# Side-chain swaps in a nanobody against a bacterial PTS IIB component

The starting design is a 124-residue nanobody modelled against a bacterial PTS system IIB component of the L-Asc family, where it sits across several loops and the neighboring helix and strand residues.

Target sequence: MAKENMSFIVCCANGAGSSLMMKMTMQKMLDTVGIKPGKVHHCALSEGKTAASQYDVVFCAQNFANMFKDAEKKGTVVIGLRNIMSAREMEDKMKEKGLL

Starting nanobody: DVQLVESGGGLVQPGGSLRLSCAASGFTSSIRAMGWFRQAPGKEREFIGAIRLAIGLAYYAVSEKGRFTISRDNSKNTLYLQMNSLRPEDTAVYYCAARDRFGPMKSAEEANYWGQGTLVTVSS

In silico complex, binder last:
């Protein structure tokens, strides 16, 4: 199969400001581990609930991970974070899911 | 343009196993998902499962009880469908499909490319 760049969506309860900061943290992690993403988006949880299946990976706060069950059934990997501003946790969870 | 060719279909006894193959060729660098559908006589085409190629994660129709497994050859453009514990109701033409857009493939409308199909008959 041809190589494809992973796509990522980041969702936060408080909307654009905090989701943008999560996305910037994730992009720093991706740069560190050498991943060039294909598509990246940040949004509020309500938009993310319907949009997440269009992406390979969803990052969100751990207590909201269950909102993404429909996307998970369509092959999206859902990563819940205890610290949404931790690049280290993002990397560790990527490894745990077999994406690194 | 992408071409998909299925193989491995045939006659098998109930309880048996069969592995189907789908060889992809052409402009395969654009493919983001590949998967399997089937169409039994007199029925509509039914989703079986697919794989997101960027992450290697397979997902399946809810009705599948773990009898079918999708895998891929990492050195070739080939997708497999392993079918176990086959039943007469699994008799169908099995189709390989591919998608060259972001997003999942779970319905026929989401597929961009189709193979010709391979017939699987499960009968004593």
């Amino acid at each position: 199969m041809a190589k494809e760049n992973m796509s990522f969506i980041v969702c936060c309860a408080n909307g654009a400001g905090s989701s943008l900061m999560m996305k910037m943290t994730m992009q720093k992690m991706l740069d560190t581990v050498g991943i060039k993403p294909g598509k990246v988006h940040h949004c509020a949880l309500s938009e993310g609930k319907t949009a997440a299946s269009q992406y390979d990976v969803v990052f969100c706060a751990q207590n909201f991970a269950n909102m993404f069950k429909d996307a998970e059934k369509k092959g999206t990997v859902v990563i819940g974070l205890r610290n949404i501003m931790s690049a280290r946790e993002m990397e560790d969870k990527m490894k745990e899911k077999g994406l690194l | 343009d992408v071409q998909l060719v299925e193989s491995g279909g045939g006659l098998v006894q109930p309880g048996g196993s069969l592995r189907l193959s789908c060889a992809a060729s052409g402009f395969t660098s654009s493919i983001r998902a590949m998967g399997w559908f089937r169409q039994a006589p007199g029925k509509e085409r039914e989703f079986i499962g697919a794989i997101r190629l960027a992450i290697g994660l397979a997902y399946y129709a809810v009705s599948e009880k773990g009898r079918f497994t999708i895998s891929r050859d990492n050195s070739k453009n080939t997708l497999y469908l392993q079918m176990n514990s086959l039943r007469p109701e699994d008799t169908a033409v099995y189709y390989c499909a591919a998608r060259d857009r972001f997003g999942p493939m779970k319905s026929a409308e989401e597929a961009n490319y189709w193979g010709q199909g391979t017939l699987v008959t499960v009968s004593s």

All structures and binding outcomes here are computed, and none comes from an experiment. Numbering is sequential along each chain and follows no antibody scheme.

In CDR2, Arg52 forms a salt bridge with target Asp56 and hydrogen-bonds to target Thr76 and the backbone of Ser53, Tyr55, Lys74 and Gly75. Ala54 and Ile55 rest on target Met6, while Leu57 and Tyr59 cover target Gly75. In CDR3, Phe102 lies against target Ser7 and Lys39, and Pro104 and Lys106 meet target Lys74. The binder's Met34, Leu53 and Asn77 touch target Met1.

Each mutant is compared with the parent sequence, meaning the best design up to that point.

## Ser29Thr, Arg32Tyr and Arg52Asn

Together, these swaps are predicted to strongly disfavor complex formation, and the mutant has no reliable pose. Ser29 and Arg32 only graze the target in the parent, so suspicion falls on position 52. Asparagine is neutral and probably too short to replace arginine at target Asp56 and the nearby backbone.

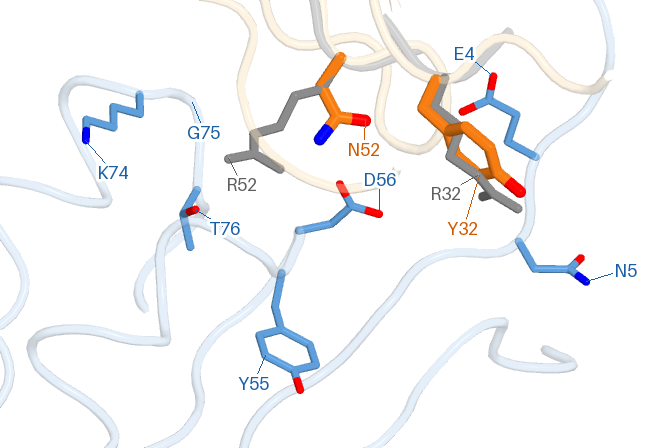
Arg52Asn and Arg32Tyr laid onto the parent's pose near target Asn5 and Asp56, with old side chains gray, new ones orange and target residues blue. Here and below, any dashes link polar atoms that lie close in one sampled model; a bond that most other predictions lack is treated as absent in the text.

## Arg32Lys and Phe102Tyr

Introducing Arg32Lys and Phe102Tyr leaves predicted affinity about the same, and the parent stays. Lys32 trades a glancing contact with target Asn5 for a salt bridge to target Glu4, while Tyr102 lies on target Ser7 and Lys39 as phenylalanine does. The added charge pair brings no evident net benefit.

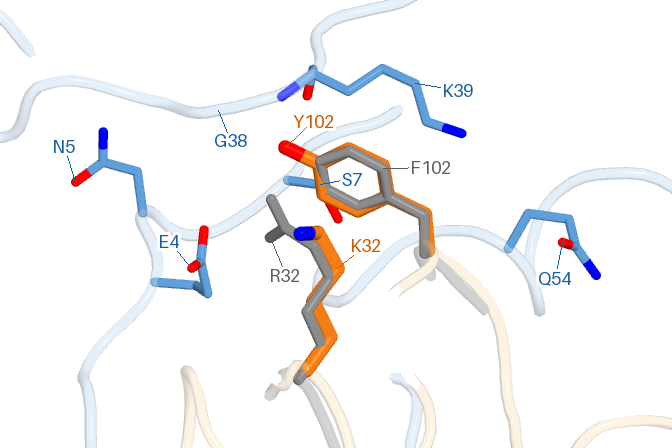
Phe102Tyr and Arg32Lys with target Glu4, Asn5, Ser7 and Lys39.

## Phe102Glu and Gly103Pro

This pair makes modelled binding weaker. Glu102 gives up the ring's packing on target Ser7 and Lys39, settling against target Gln54 and close to the negative Asp56. Pro103 rests on target Ser53. Elsewhere, Arg32 gains a salt bridge to target Glu4 and Leu57 leaves target Gly75. Lost packing and charge repulsion plausibly outweigh the gains.

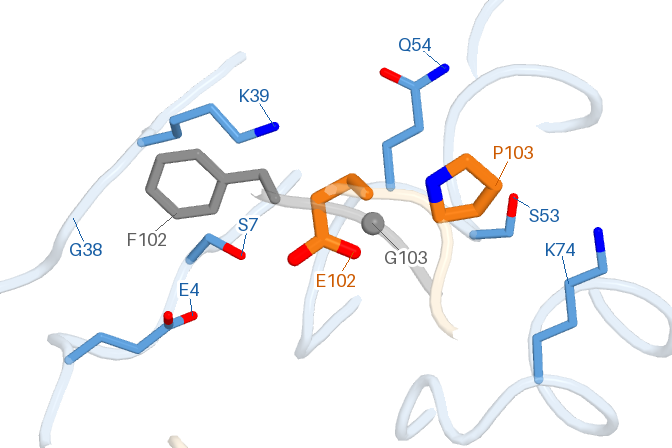
Phe102Glu and Gly103Pro with target Ser7, Lys39, Ser53 and Gln54.

## Arg52Tyr, Pro104Arg and Asn112Asp

The combination is expected to strongly disfavor complex formation, with no dependable binding mode. Tyrosine cannot reproduce the salt bridge to target Asp56, and Arg104 would bring positive charge to where proline meets target Lys74. Either could be responsible, whereas Asn112 has no lasting target contact to lose.

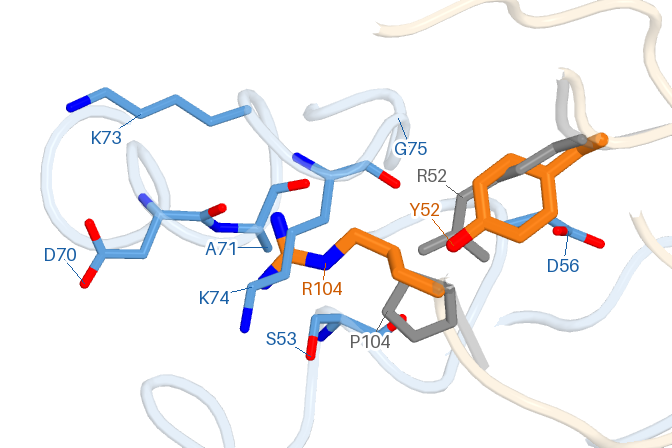
Arg52Tyr and Pro104Arg overlaid on the parent's pose near target Asp56 and Lys74.

## Met34Leu and Leu57Ser

Introducing Met34Leu and Leu57Ser sharply decreases predicted affinity, and the binder's placement becomes uncertain. In the parent, Met34 touches target Met1 and Leu57 covers target Gly75. A small polar serine may cover that glycine poorly, or the swap at 34 may disturb the nanobody's own loop packing.

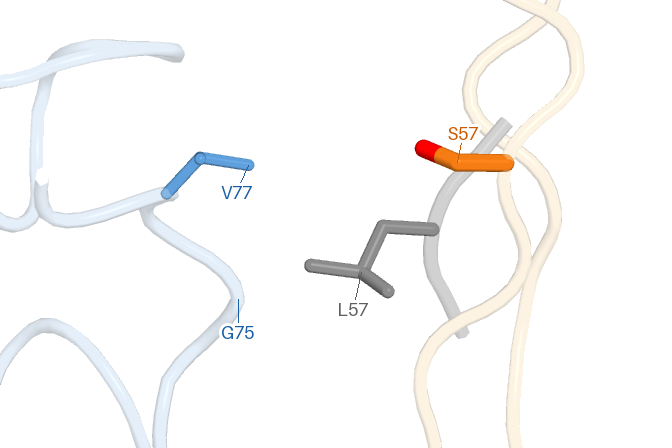
Leu57Ser with target Gly75 and Val77.

## Phe102Tyr and Lys106Asp

These swaps make predicted binding stronger, and the mutant becomes the parent sequence. Tyr102 keeps the packing on target Ser7 and Lys39 and adds a hydrogen bond to the Lys39 backbone. Asp106 replaces a lysine-against-lysine contact with a salt bridge to target Lys74. Both changes look favorable, but their shares are unresolved, and Tyr102 gives no net gain when paired with Arg32Lys.

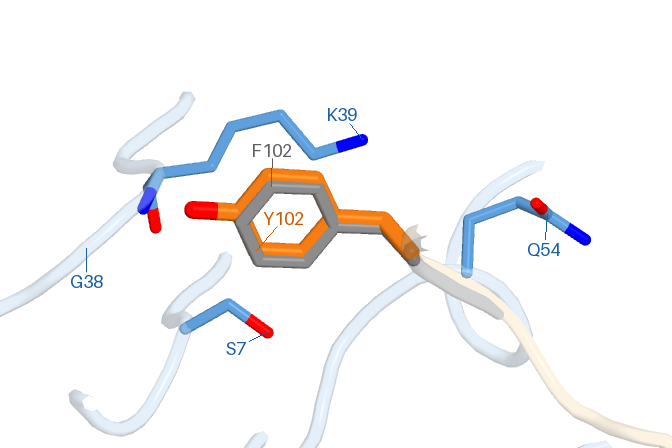
Phe102Tyr with target Ser7, Gly38, Lys39 and Gln54.

## Arg52His and Pro104Arg

Arg52His with Pro104Arg is predicted to heavily disfavor complex formation, and no clear pose emerges. Histidine is shorter than arginine and mostly neutral, a likely poor match for target Asp56. Pro104, which now nestles against target Ser53, Gln54 and Lys74, is replaced too, so neither swap can take the blame alone.

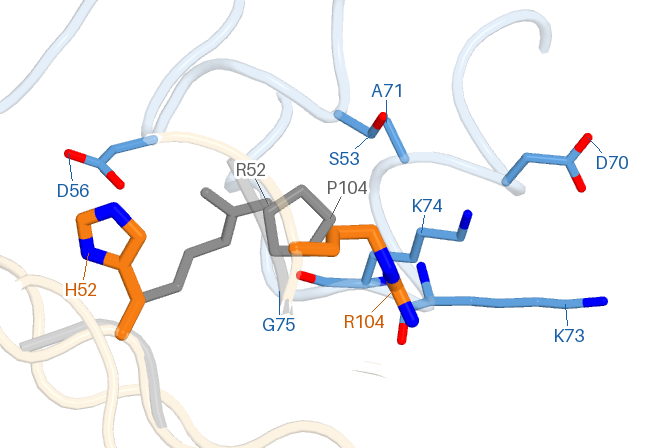
Arg52His and Pro104Arg placed on the parent's pose near target Ser53, Asp56 and Lys74.

## Ile31Leu and Arg32Lys

Introducing these conservative swaps leaves computed affinity essentially unchanged, and neither is kept. Position 31 has no stable target contact with either side chain, and Lys32 loses arginine's light touch on target Asn5. The hydrogen bond from Tyr102 to target Lys39 also disappears, suggesting that it contributes little by itself.

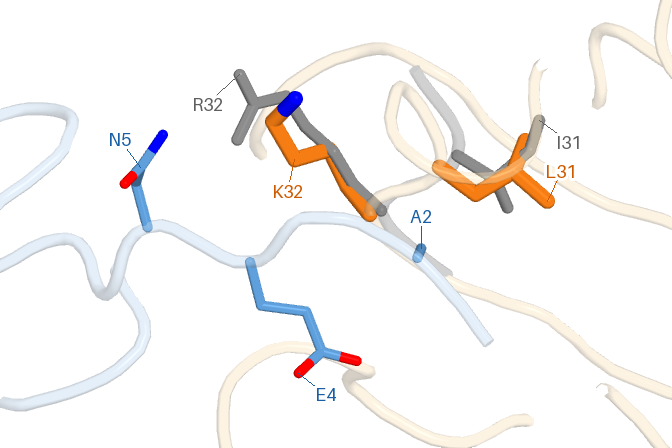
Arg32Lys and Ile31Leu with target Ala2, Glu4 and Asn5.

## Ile55Trp and Gly103Ser

This pair makes modelled binding much weaker, leaving no trustworthy pose. Ile55 fits against target Met6, Asp56 and Leu99, where tryptophan may be too bulky. Gly103 only brushes target Ser53 and Gln54, but adding a side chain could restrict the shape of CDR3.

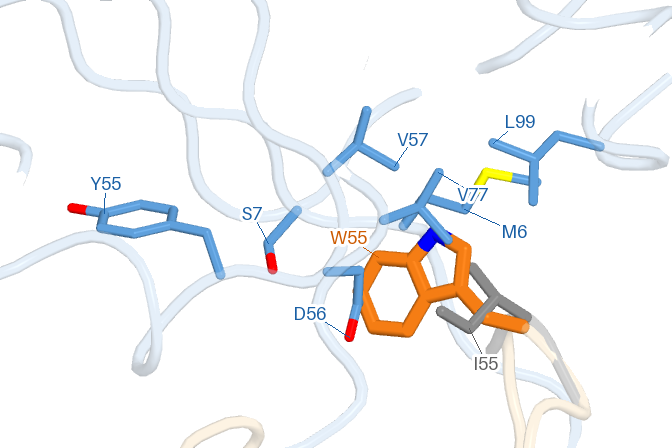
Ile55Trp laid onto the parent's pose among target Met6, Asp56 and Leu99.

## Ile31Leu and Ser107Glu

Ile31Leu with Ser107Glu is predicted to favor complex formation, and both enter the parent sequence. Neither position holds a steady target contact before or after, so direct contacts do not explain the gain. Longer-range attraction between Glu107 and the target's lysines is one untested possibility.

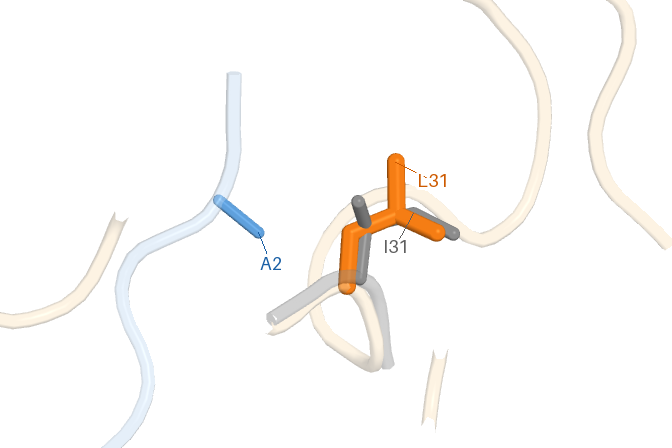
Ile31Leu with target Ala2.

## Leu53Thr and Tyr59Glu

Introducing Leu53Thr and Tyr59Glu greatly decreases predicted affinity. Thr53 loses only a faint contact with target Met1, while Glu59 keeps target Gly75 but loses the ring's packing on target Lys74. Arg52's hydrogen bond to that glycine and Leu57's packing on it both go, and Tyr102 replaces Arg32 in bonding to the backbone of target Asn5. An opposite charge near the lysine seems a poor substitute for an aromatic surface.

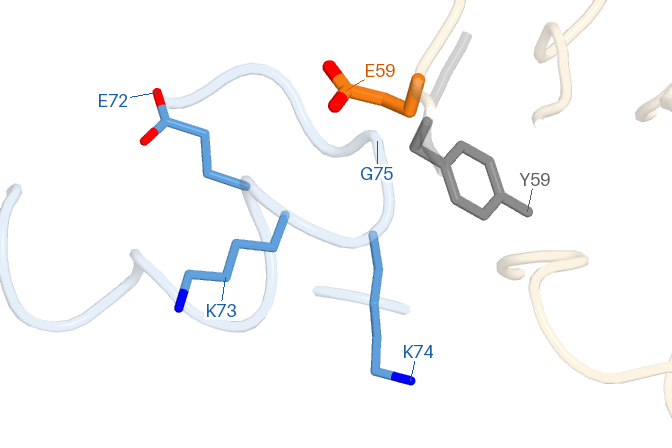
Tyr59Glu with target Lys73, Lys74 and Gly75.

## Leu31Arg, Arg32Lys and Pro104Thr

These swaps make computed binding far weaker. Lys32 drops the hydrogen bond to target Asn5 and only skims target Glu4, while Thr104 keeps target Ser53 and Lys74 but loses Gln54. Target Glu4 gains a hydrogen bond from the Arg31 backbone and packing from Ala54, which apparently cannot compensate.

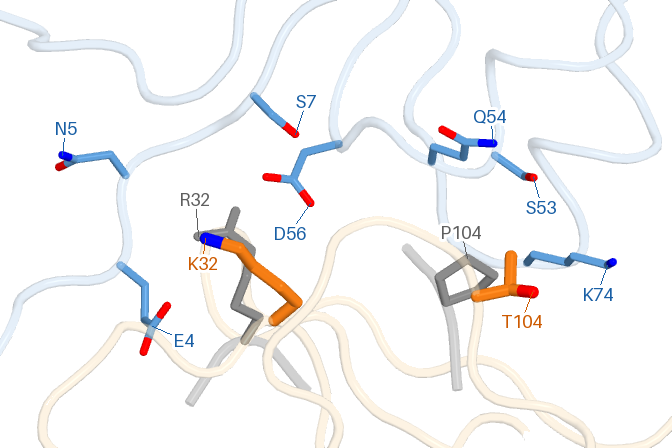
Pro104Thr and Arg32Lys with target Glu4, Asn5, Ser53, Gln54 and Lys74.

## Tyr102Asp and Pro104Ala

This pair is expected to disfavor complex formation. Asp102 forms a salt bridge with target Lys39 but loses the hydrogen bond to its backbone and the packing on target Ser7. Ala104 retains target Lys74 without reaching Ser53 or Gln54. The new charge pair probably does not repay the lost ring contacts.

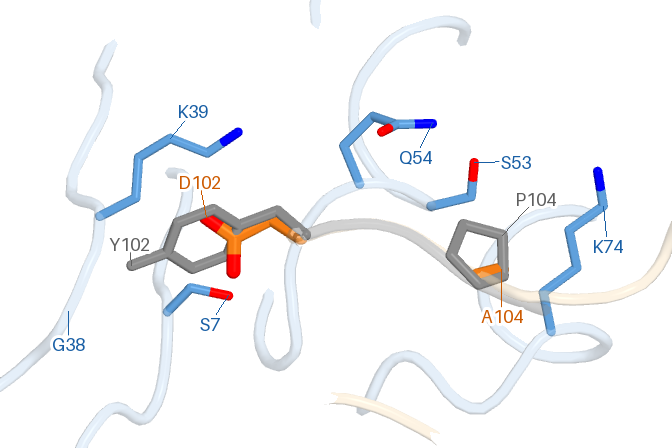
Tyr102Asp and Pro104Ala with target Ser7, Lys39, Gln54 and Lys74.

## Leu53Ile and Pro104Ser

Introducing Leu53Ile and Pro104Ser decreases modelled affinity. Binder position 53 stays marginal, grazing target Ala2 instead of Met1. Ser104 keeps target Lys74 but loses Ser53 and Gln54, although Gly103 gains a backbone-to-backbone hydrogen bond with that glutamine. The missing proline is the likelier cause.

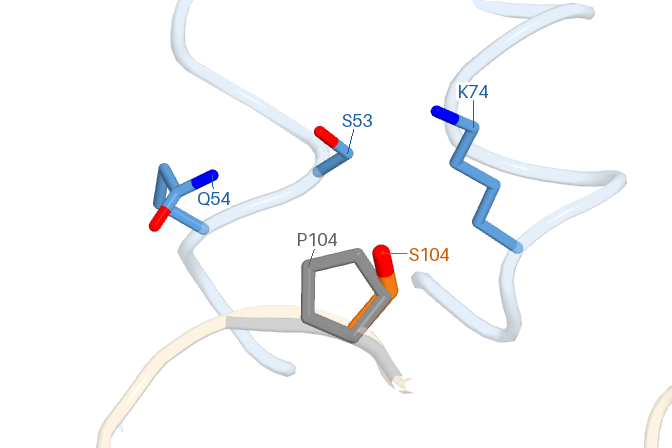
Pro104Ser with target Ser53, Gln54 and Lys74.

## Arg32Asn, Arg52Lys and Ala54Ser

The combination makes predicted binding much weaker. Lys52 preserves the salt bridge to target Asp56 and the bond to the Tyr55 backbone, but loses hydrogen bonds to target Ser53, Lys74, Gly75 and Thr76. Ser54 trades packing on target Met6 for a hydrogen bond to Asp56, Asn32 lets go of target Asn5, and Leu57 and Tyr102 also shed contacts. Charge alone seems insufficient at position 52, though the other swaps may share the cost.

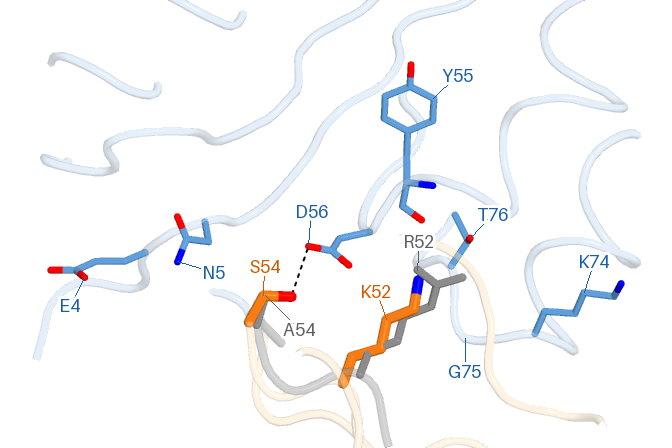
Arg52Lys and Ala54Ser with target Tyr55, Asp56, Gly75 and Thr76.

## Arg32Lys and Pro104Arg

These swaps are predicted to strongly disfavor complex formation, and the binder finds no convincing placement. Arg32Lys is tolerated in earlier backgrounds, which points toward Arg104, a long cation replacing a compact ring beside target Lys74. However, this parent's Arg32 bonds to target Asn5, so its replacement may also matter.

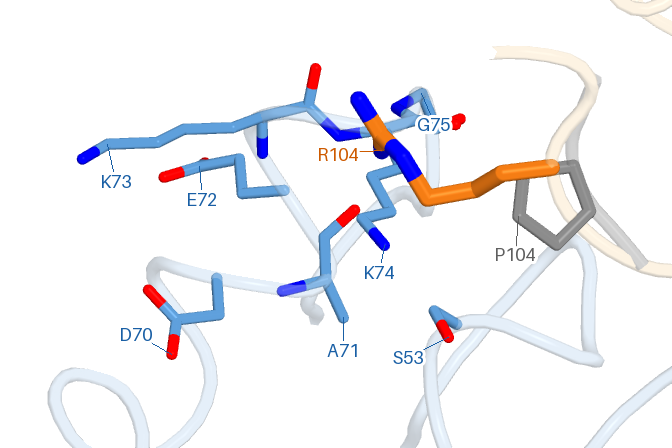
Pro104Arg overlaid on the parent's pose near target Ser53, Asp70 and Lys74.

## Tyr59Gln and Gly103Asp

Introducing Tyr59Gln and Gly103Asp steeply decreases computed affinity, leaving the pose unresolved. Glutamine removes the ring that lies over target Lys74 and Gly75, while aspartate adds bulk and charge where glycine passes target Ser53 and Gln54. Either change could unsettle the interface.

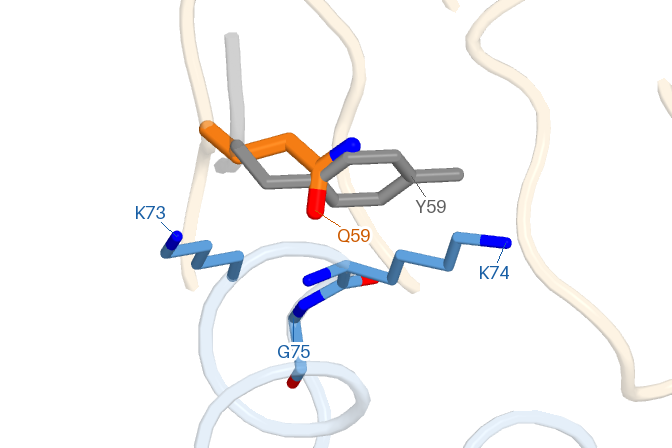
Tyr59Gln with target Lys73, Lys74 and Gly75.

## Ala54Val, Leu57Val and Asp106Ser

These swaps make predicted binding stronger, and all three are carried forward. Val54 still rests on target Met6 and Val57 on target Gly75, while Ser106 gives up the salt bridge and scarcely reaches target Lys74. The branched valines may fit more snugly, but their partners are unchanged and no swap is isolated. The salt bridge is evidently dispensable in this combination.

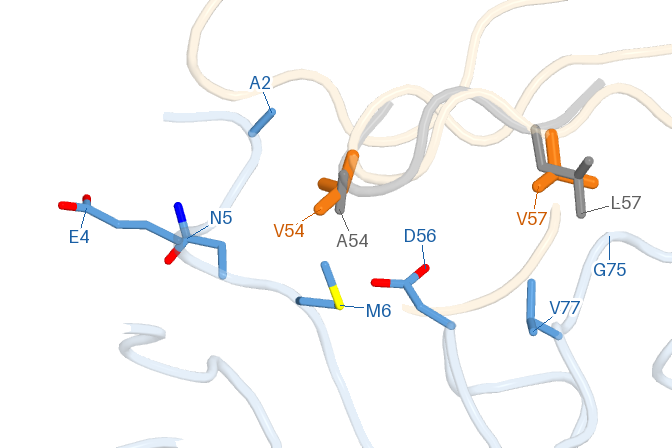
Ala54Val and Leu57Val with target Met6, Asp56, Gly75 and Val77.

## The resulting design

This last mutant is the best overall, with far better predicted binding than the start. It carries Ile31Leu, Ala54Val, Leu57Val, Phe102Tyr, Lys106Ser and Ser107Glu.

Final nanobody: DVQLVESGGGLVQPGGSLRLSCAASGFTSSLRAMGWFRQAPGKEREFIGAIRLVIGVAYYAVSEKGRFTISRDNSKNTLYLQMNSLRPEDTAVYYCAARDRYGPMSEAEEANYWGQGTLVTVSS

Its interface is modelled with confidence and retains the Arg52 network. Arg32 bonds to the backbone of target Asn5 and also pairs with target Asp56, while Gly103 makes a backbone-to-backbone hydrogen bond with target Gln54.

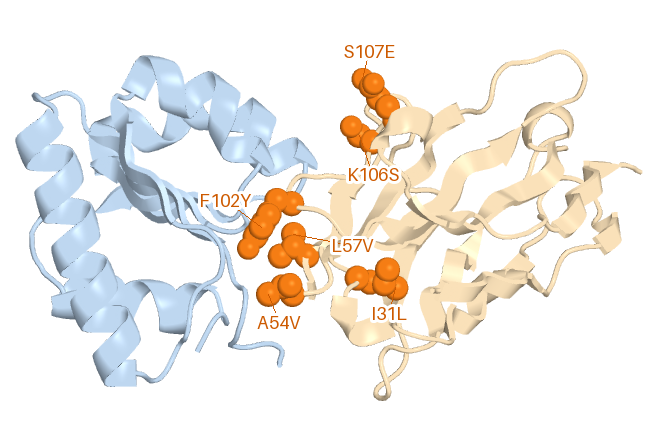
The final complex, with the target pale blue, the binder pale orange and side chains that differ from the start as orange spheres.

## What this target wants from a binder

The predictions favor arginine at binder position 52, where its broad guanidinium group can engage both target Asp56 and the surrounding backbone. Around it they favor modest aliphatic side chains: valine at 54 and isoleucine at 55 against target Met6, and valine or leucine at 57 over target Gly75.

Rings appear to carry much of the remaining interface, with Tyr59 on target Lys74 and Gly75, tyrosine or phenylalanine at 102 on target Ser7 and Lys39, and Pro104, preceded by glycine, on target Ser53, Gln54 and Lys74. The better designs have serine or aspartate at binder position 106, and the best has glutamate at 107.

Because every mutant combines swaps, these preferences are inferences. On the binder, the predictions argue against replacing Arg52, even with lysine, replacing Pro104, especially with arginine, adding bulk at 55 or 103, placing serine at 54 or 57, and trading the aromatic rings at 59 and 102 for acidic or amide side chains.